# Design review: a helical minibinder against a glyoxalase-family protein from Pirellulaceae

The surface covered here is a mixed one: two helices of the target, the loops beside them and the edge of a strand region, with greasy patches broken up by charged residues. The target is a glyoxalase/bleomycin resistance/extradiol dioxygenase family protein from Pirellulaceae, and the sequence shown may be one domain of it. The binder is an 87-residue helical minibinder.

Nothing below has been checked at the bench; structures and outcomes alike are computed.

Target sequence: MTDVSLRLLVIKTHDVPKVVAFYQLLGLNFAAEQHGKGPLHYSAPLGNGIFEIYPLSSEQRSDCTTRLGFAVADPDATVASTDDYGGRVIKPGRDTPWGYMALVSDPDGRTVEIYRA

Starting binder sequence: NRNPGQMTEVDELKLEVYNVKLAEFLARRAGARSGNPQRLRQAQRLRRRLAALLRDPNLSPLDRRKAREGRAIAGRLIRRLRRALRQ

Predicted complex (target, then binder):
Amino acid sequence: MTDVSLRLLVIKTHDVPKVVAFYQLLGLNFAAEQHGKGPLHYSAPLGNGIFEIYPLSSEQRSDCTTRLGFAVADPDATVASTDDYGGRVIKPGRDTPWGYMALVSDPDGRTVEIYRA
Amino acid sequence: NRNPGQMTEVDELKLEVYNVKLAEFLARRAGARSGNPQRLRQAQRLRRRLAALLRDPNLSPLDRRKAREGRAIAGRLIRRLRRALRQ
Repeated sequence: MTDVSLRLLVIKTHDVPKVVAFYQLLGLNFAAEQHGKGPLHYSAPLGNGIFEIYPLSSEQRSDCTTRLGFAVADPDATVASTDDYGGRVIKPGRDTPWGYMALVSDPDGRTVEIYRA
Repeated sequence: NRNPGQMTEVDELKLEVYNVKLAEFLARRAGARSGNPQRLRQAQRLRRRLAALLRDPNLSPLDRRKAREGRAIAGRLIRRLRRALRQ
């Protein structure tokens, strides 16, 4: 048991609506937030931490090399809707040494592993 | 660059389109149809507002692309809802 946990994850995107919609398909519940003079962004609880989606400035690029993993109730059902929510299926659900898992990409090209919870 | 990332009106409308789309999807999986007339009106309003923004010559190239996408999503949603309401 470690004393360290992931408290906050922030990703940024040029297409906030599409990325929010993709992660809502996985089951995350986003709400709009704004802190002081900062930009309007979207926040969702994730375990004991928070997952947030922020707009990028016009000159910044997304971190499309970040790889994420989520556990969801029904990976196959989630994967079946991925294309409709801006994602792309890389590999359908299958048994792996780490459990039943599918691979998709999010709208910015991040690889997202989807495990059975 | 001194302009931090900002949500635009296009972003807000596109998010509303996605919210109606997700609500329709979840209702359909649950066999629920009672909200479909309201969802159709919402989708139609959103498509009209996105079309109006697309007539603005000052819309940024990025927002123009997003508005076109949002309008297309709303269009497909409208067609699905009209078919469902005729049954």

On the target, one helix offers Val16, Pro17, Lys18, Val20, Ala21, Gln24 and Leu25, and another offers Ala77, Ser81, Asp84 and Tyr85. Leu40, Tyr42 and Pro55 add a nonpolar patch, and Asp15 adds negative charge. The binder answers mainly with its first helix: Leu15 packs against Pro17, Val20 and Tyr42, while Lys14 pairs with Asp15 and Lys21 sits by Asp84 and Tyr85. From its third helix, Lys66 reaches His14 and Asp15, and Glu69 reaches Lys18.

Each design changes the incumbent, meaning the best design so far.

## 1. N1R

The substitution puts arginine at the binder's first residue, a loop position where Asn1 only grazes the target's Ser57 and Ser58. Against the target, the N1R variant is predicted to perform on par with the incumbent, which stays unchanged. Arg1 finds no lasting contact. A chain end with so little to hold probably has little to lose.

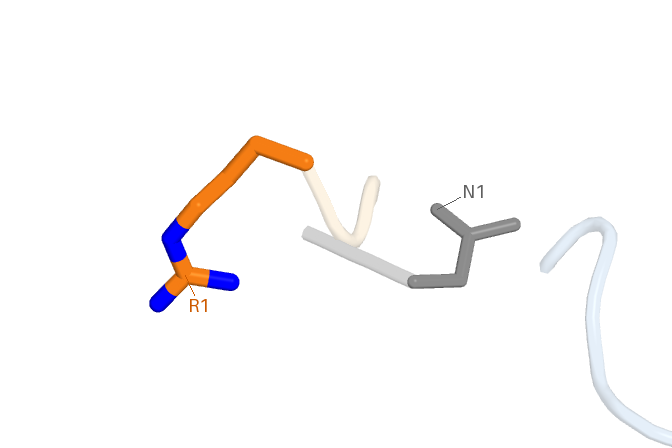
Close-up of N1R, with the old side chain gray, the new one orange and target residues blue; the old binder is laid onto the new pose, and no target residue is close enough to be drawn. The close-ups each come from a single predicted structure, whose polar contacts are dashed; only those that persist from model to model count as bonds in the text.

## 2. M7D/F25Y

Two substitutions arrive together. In the loop before the first helix, Met7 packs on the target's Val16, Leu40 and Tyr42; in that helix, Phe25 lightly brushes Leu25, Ser81 and Tyr85. Variant M7D/F25Y: predicted affinity gain. Both changes carry forward.

Asp7 loses the nonpolar contacts, while Tyr25 hydrogen-bonds to Ser81, and the binder's Thr8 and Glu12 now pack on Leu40. The new hydroxyl may contribute, but the pair doesn't show which change matters.

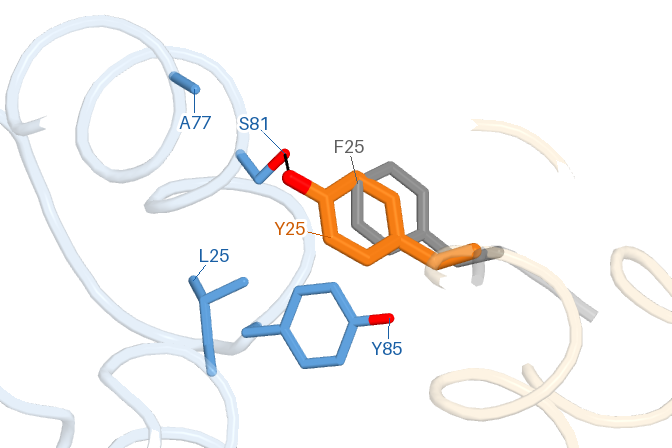
Close-up of F25Y, with the target's Leu25, Ala77, Ser81 and Tyr85.

## 3. P4K

Pro4 lies in the binder's leading loop and has no steady contact with the target; the substitution makes it lysine. As a variant of the incumbent, P4K is predicted to be an equally effective binder, and the incumbent stands. Lys4 finds no partner either, so its added charge probably has nothing nearby to act on.

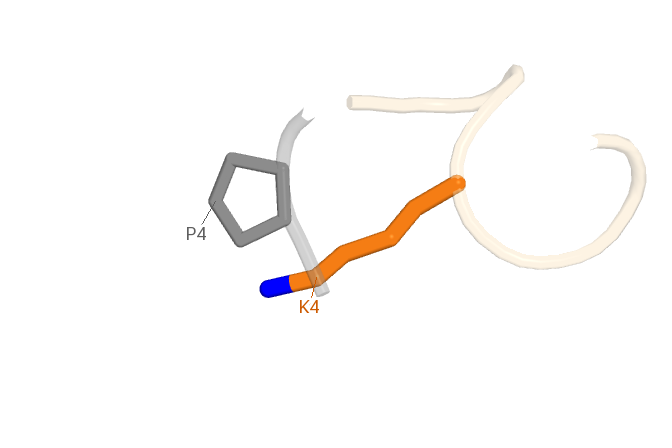
Close-up of P4K, the old binder laid onto the new pose, with no target residue close enough to be drawn.

## 4. L22S/K66Y

Leu22, in the first helix, packs on the target's Gln24 and Tyr85. Lys66, in the third, hydrogen-bonds to the backbone of His14 and packs on Asp15. This design replaces them with serine and tyrosine. Its predicted binding falls far below the incumbent's, so neither change is kept.

Ser22 hydrogen-bonds to Tyr85 but no longer packs there, and Tyr66 still reaches His14 and Asp15. Glu69 loses its salt bridge with Lys18, and Tyr25 its bond to Ser81. Lost nonpolar bulk at 22 and lost positive charge at 66 are both plausible causes, and the design can't separate them.

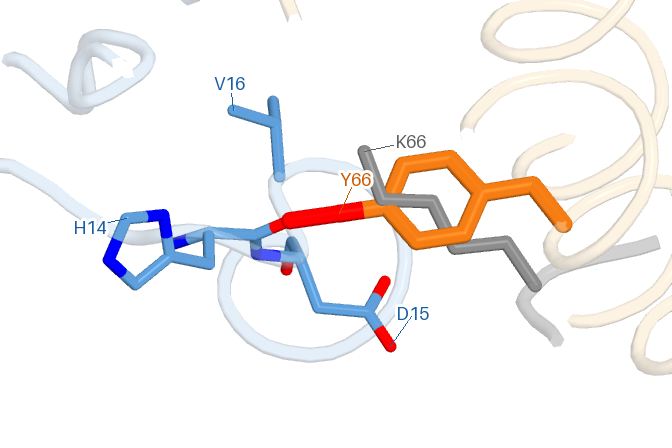
Close-up of K66Y, with the target's His14, Asp15 and Val16.

## 5. L22F

Here Leu22, packed on the target's Gln24 and Tyr85, becomes phenylalanine on its own. If we introduce L22F, what the model expects is looser binding, and leucine stays. Phe22 keeps both contacts and adds Leu25, while Thr8 and Glu12 let go of Leu40. The local contacts don't explain the loss; the larger ring may simply fit less well.

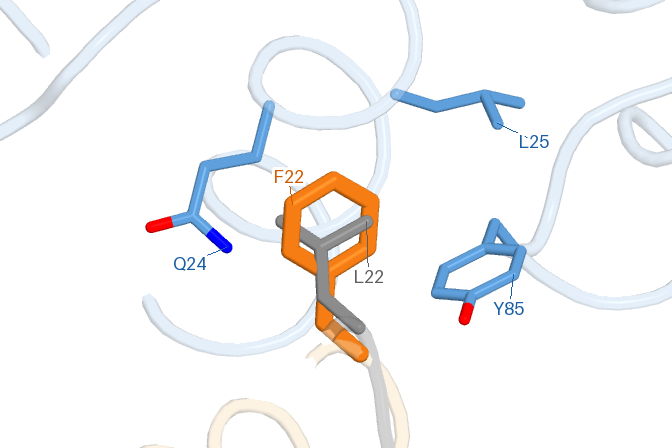
Close-up of L22F, with the target's Gln24, Leu25 and Tyr85.

## 6. N3Q/N19R

Asn3, in the loop, hydrogen-bonds to the backbone of the target's Lys37 and Gly38, and Asn19, in the first helix, hydrogen-bonds to Gln24. They become glutamine and arginine. Here is the call for N3Q/N19R: predicted binding is down, and the incumbent holds.

Gln3 loses its contact. Arg19 keeps Gln24 and adds a hydrogen bond to the backbone of Phe30, so the contacts at 19 offer no explanation. Which substitution costs more is open.

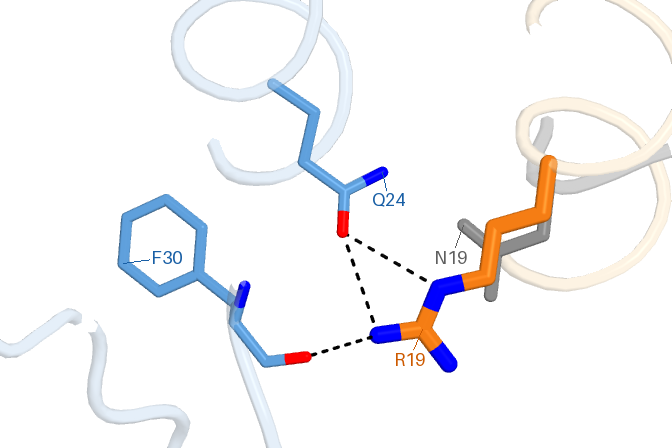
Close-up of N19R, with the target's Gln24 and Phe30.

## 7. E12Q/Y25N

Glu12 packs on the target's Leu40, and Tyr25 hydrogen-bonds to Ser81; both sit in the first helix. The design swaps in glutamine and asparagine. Against the target, it is predicted to perform worse than the incumbent, which remains.

Gln12 makes only faint contact with Leu40 and Tyr42. Asn25 still hydrogen-bonds to Ser81, so that bond alone evidently doesn't preserve the predicted affinity. Asparagine's smaller size may matter, though the change at 12 clouds the reading.

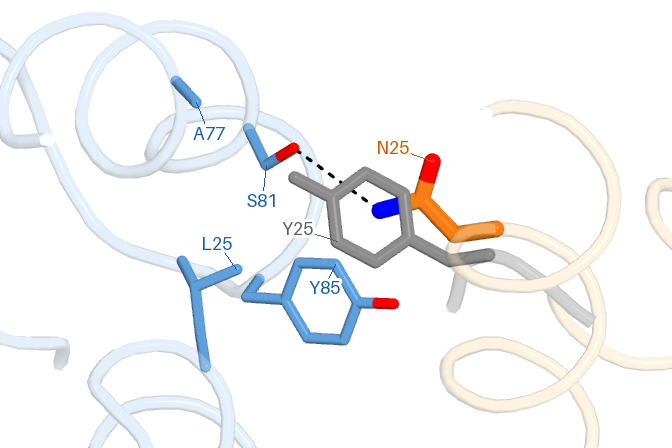
Close-up of Y25N, with the target's Leu25, Ala77, Ser81 and Tyr85.

## 8. Q6E

Gln6, in the loop, makes slight contact with the target's Pro55; the substitution gives it a negative charge. Variant Q6E: predicted affinity parity, with no change of incumbent. Glu6 has no steady contact, and Glu12 loses its packing on Leu40. The original touch is probably too weak to count for much.

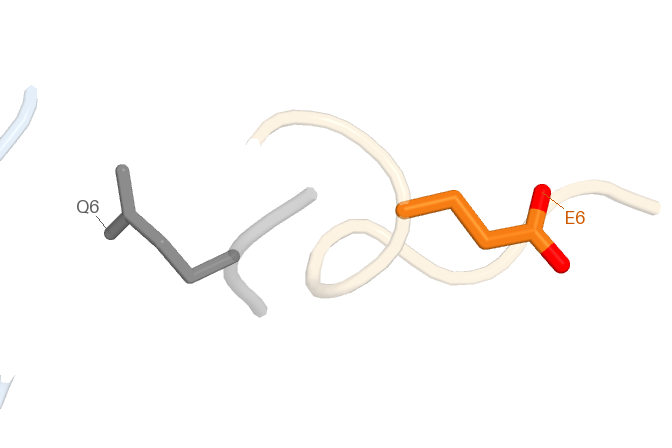
Close-up of Q6E, the old binder laid onto the new pose, with no target residue close enough to be drawn.

## 9. L62V/E69S

Both positions are in the third helix. Leu62 packs on the target's His14; Glu69 forms a salt bridge with Lys18, although it also sits near the like-charged Asp15. They become valine and serine. As a variant of the incumbent, this is predicted to be a weaker binder, and it is set aside.

Neither new residue holds a steady contact. Serine has no charge to offer Lys18, a likely part of the loss, but the shortened side chain at 62 came with it.

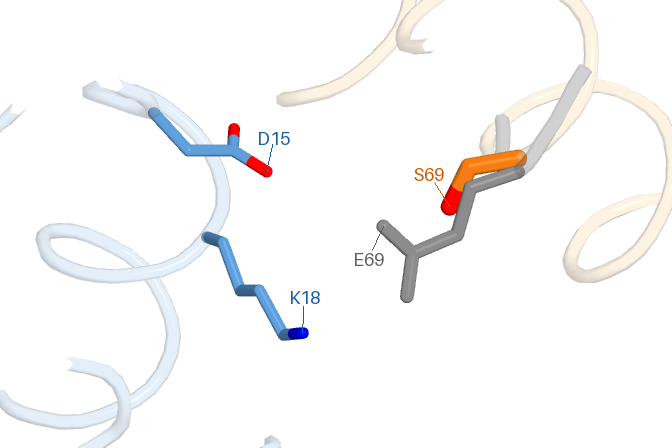
Close-up of E69S, with the target's Asp15 and Lys18.

## 10. L62T

Leu62 is changed alone this time, from a leucine packed on the target's His14 to threonine. The variant's predicted binding parallels the incumbent's, and leucine stays by default. Thr62 makes no steady contact, while the binder's Arg29 gains a salt bridge with Asp74. The packing on His14 therefore seems dispensable, or else the new salt bridge makes up for it.

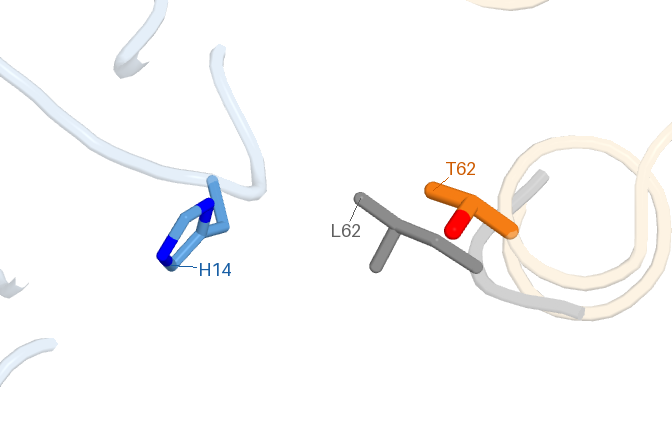
Close-up of L62T, with the target's His14.

## 11. K21Q/E69V

Lys21, in the first helix, forms a salt bridge with the target's Asp84, hydrogen-bonds to that residue's backbone and packs on Tyr85. Glu69 pairs with Lys18. They become glutamine and valine. If we introduce both, the expected result is much looser binding, and neither is kept.

The model gives no dependable placement, so there are no new contacts to read. Each substitution removes a charge that faces an opposite one, which may explain the drop, but the two shares can't be told apart.

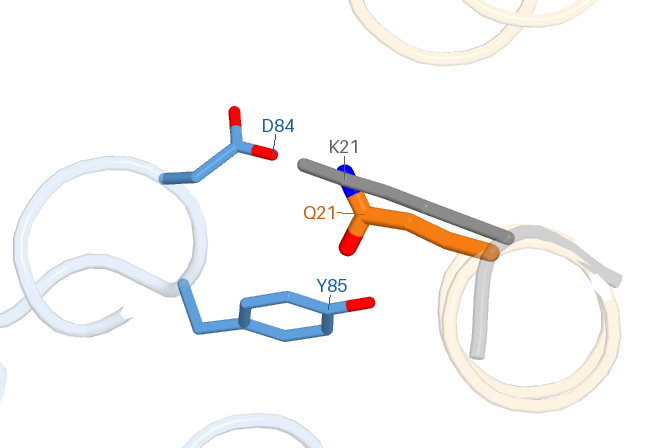
Close-up of K21Q, the variant laid onto the earlier design's pose, with the target's Asp84 and Tyr85.

## 12. E69F

Glu69, the partner of the target's Lys18, becomes phenylalanine with nothing else altered. Here is the call for E69F: predicted binding is sharply down, and glutamate stays. Again the complex can't be placed reliably. Phenylalanine is bulky but uncharged, so it can't replace the salt bridge, and that is the likeliest reason.

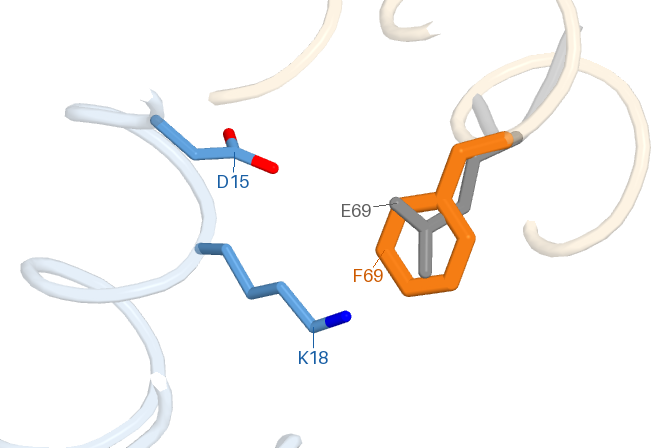
Close-up of E69F, the variant laid onto the earlier design's pose, with the target's Asp15 and Lys18.

## 13. N3H

Asn3, which hydrogen-bonds to the backbone of the target's Lys37 and Gly38, becomes histidine. Against the target, the N3H variant is predicted to perform on par with the incumbent, which is retained. His3 loses that contact, and Glu12 its packing on Leu40. The loop's hydrogen bond looks expendable, which shifts suspicion for the N3Q/N19R loss toward position 19 without proving it.

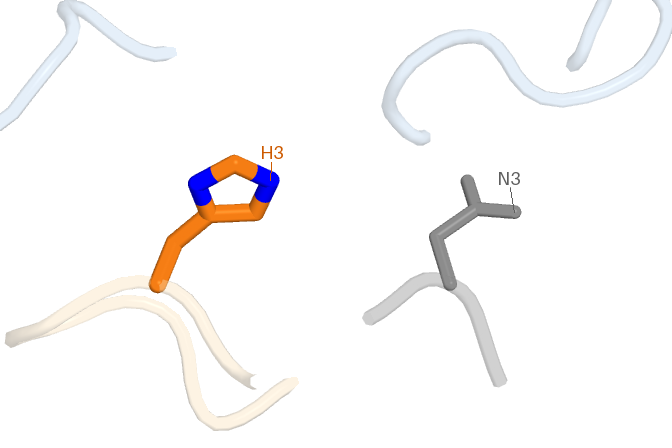
Close-up of N3H, the old binder laid onto the new pose, with no target residue close enough to be drawn.

## 14. E69K

This substitution reverses the charge at Glu69, which pairs with the target's Lys18 and lies close to Asp15. Variant E69K: large predicted affinity loss, and the incumbent stands. Lys69 settles on neither residue, though the binder's Tyr18 gains packing on Tyr85. Repulsion from Lys18 probably outweighs any attraction to Asp15.

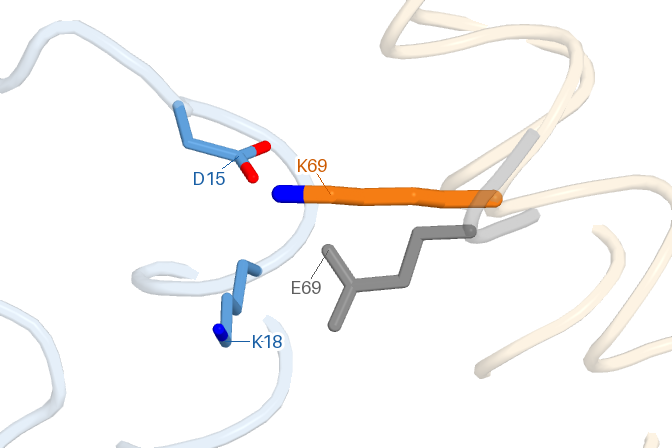
Close-up of E69K, with the target's Asp15 and Lys18.

## 15. R29A/E69R

Arg29, late in the first helix, has only marginal contact with the target's Asp74 and Ala77; Glu69 pairs with Lys18. They become alanine and arginine. As a variant of the incumbent, this is predicted to be a far weaker binder, and it is dropped. No trustworthy pose emerges. Positive charge facing Lys18 is a reasonable suspect, though the loss of Arg29 may add to it.

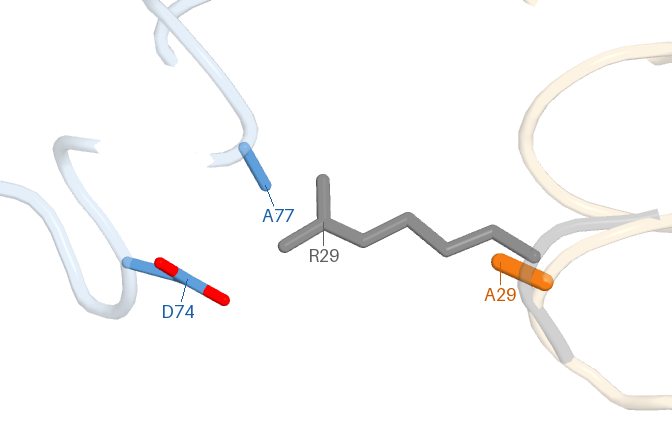
Close-up of R29A, the variant laid onto the earlier design's pose, with the target's Asp74 and Ala77.

## 16. D7I

Asp7, carried in the incumbent's loop, has no steady contact with the target; the substitution makes it isoleucine. The D7I variant's predicted binding outperforms the incumbent's, and Ile7 carries forward beside Tyr25.

Ile7 packs on Val16, Leu40, Tyr42 and Pro55, while Thr8 and Glu12 give up Leu40. A nonpolar side chain likely suits this largely nonpolar patch better than a charged one.

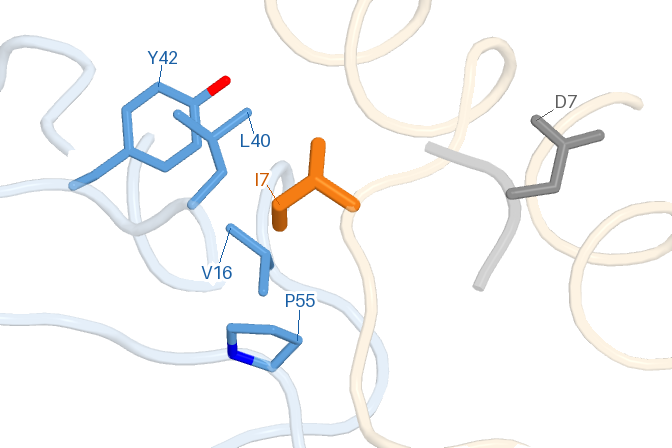
Close-up of D7I, the old binder laid onto the new pose, with the target's Val16, Leu40, Tyr42 and Pro55.

## 17. Y25M

Tyr25 packs on the target's Leu25 and hydrogen-bonds to Ser81; methionine takes its place. If we introduce Y25M, what the model expects is steady binding, so tyrosine stays. Met25 packs on Leu25 and Tyr85, and Arg29 gains contacts with Ala77. Nonpolar packing can apparently stand in for the hydrogen bond.

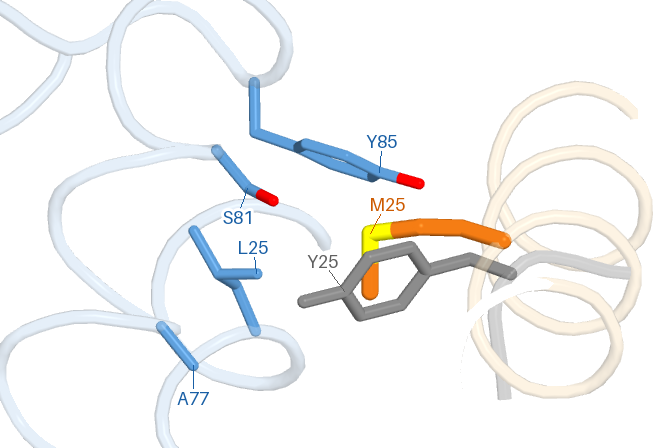
Close-up of Y25M, with the target's Leu25, Ala77, Ser81 and Tyr85.

## 18. D11N/L15I

In the first helix, Asp11 packs on the target's Pro17, and Leu15 packs on Pro17, Val20 and Tyr42. They become asparagine and isoleucine. Here is the call for D11N/L15I: predicted binding is far down, and the incumbent is unchanged.

Asn11 keeps Pro17, but Ile15 loses Val20, and Ile7 loses Val16. Reduced nonpolar packing is a plausible cause, though the lost charge at 11 can't be excluded.

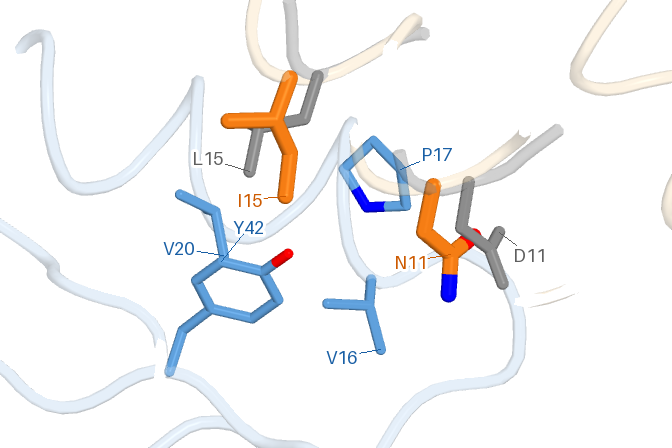
Close-up of L15I and D11N, with the target's Val16, Pro17, Val20 and Tyr42.

## The design that stands

The overall best is the starting binder with M7I and F25Y, predicted to bind far better than the start, with a confidently modelled interface.

Final binder sequence: NRNPGQITEVDELKLEVYNVKLAEYLARRAGARSGNPQRLRQAQRLRRRLAALLRDPNLSPLDRRKAREGRAIAGRLIRRLRRALRQ

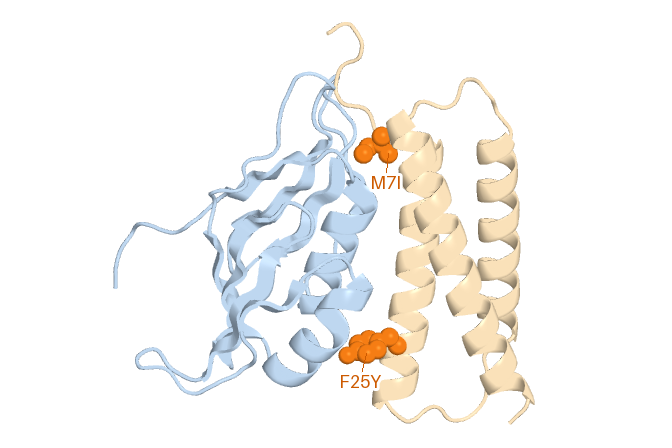
The whole final complex, target pale blue and binder pale orange, with the side chains that differ from the start shown as orange spheres.

## What this target wants from a binder

The predictions favor a nonpolar side chain at binder position 7, against the target's Val16, Leu40, Tyr42 and Pro55. Isoleucine beats aspartate there; it was never compared directly with the original methionine.

They most clearly favor glutamate at 69, facing Lys18. Phenylalanine and lysine each bring a large predicted loss alone, and serine, valine and arginine also lose in company with other changes. Avoid removing or reversing this charge.

At 22, leucine is favored over phenylalanine, and serine fares badly alongside K66Y. At 25, tyrosine and methionine look interchangeable, while asparagine loses ground in a pair. Keeping Leu15, Asp11, Lys21 and Lys66 is prudent, but their replacements were tested only in pairs, so their individual weight is unsettled.

Positions 1, 3, 4, 6 and 62 each accept at least one substitution at no predicted cost. They are freer places to vary, but not evident sources of affinity.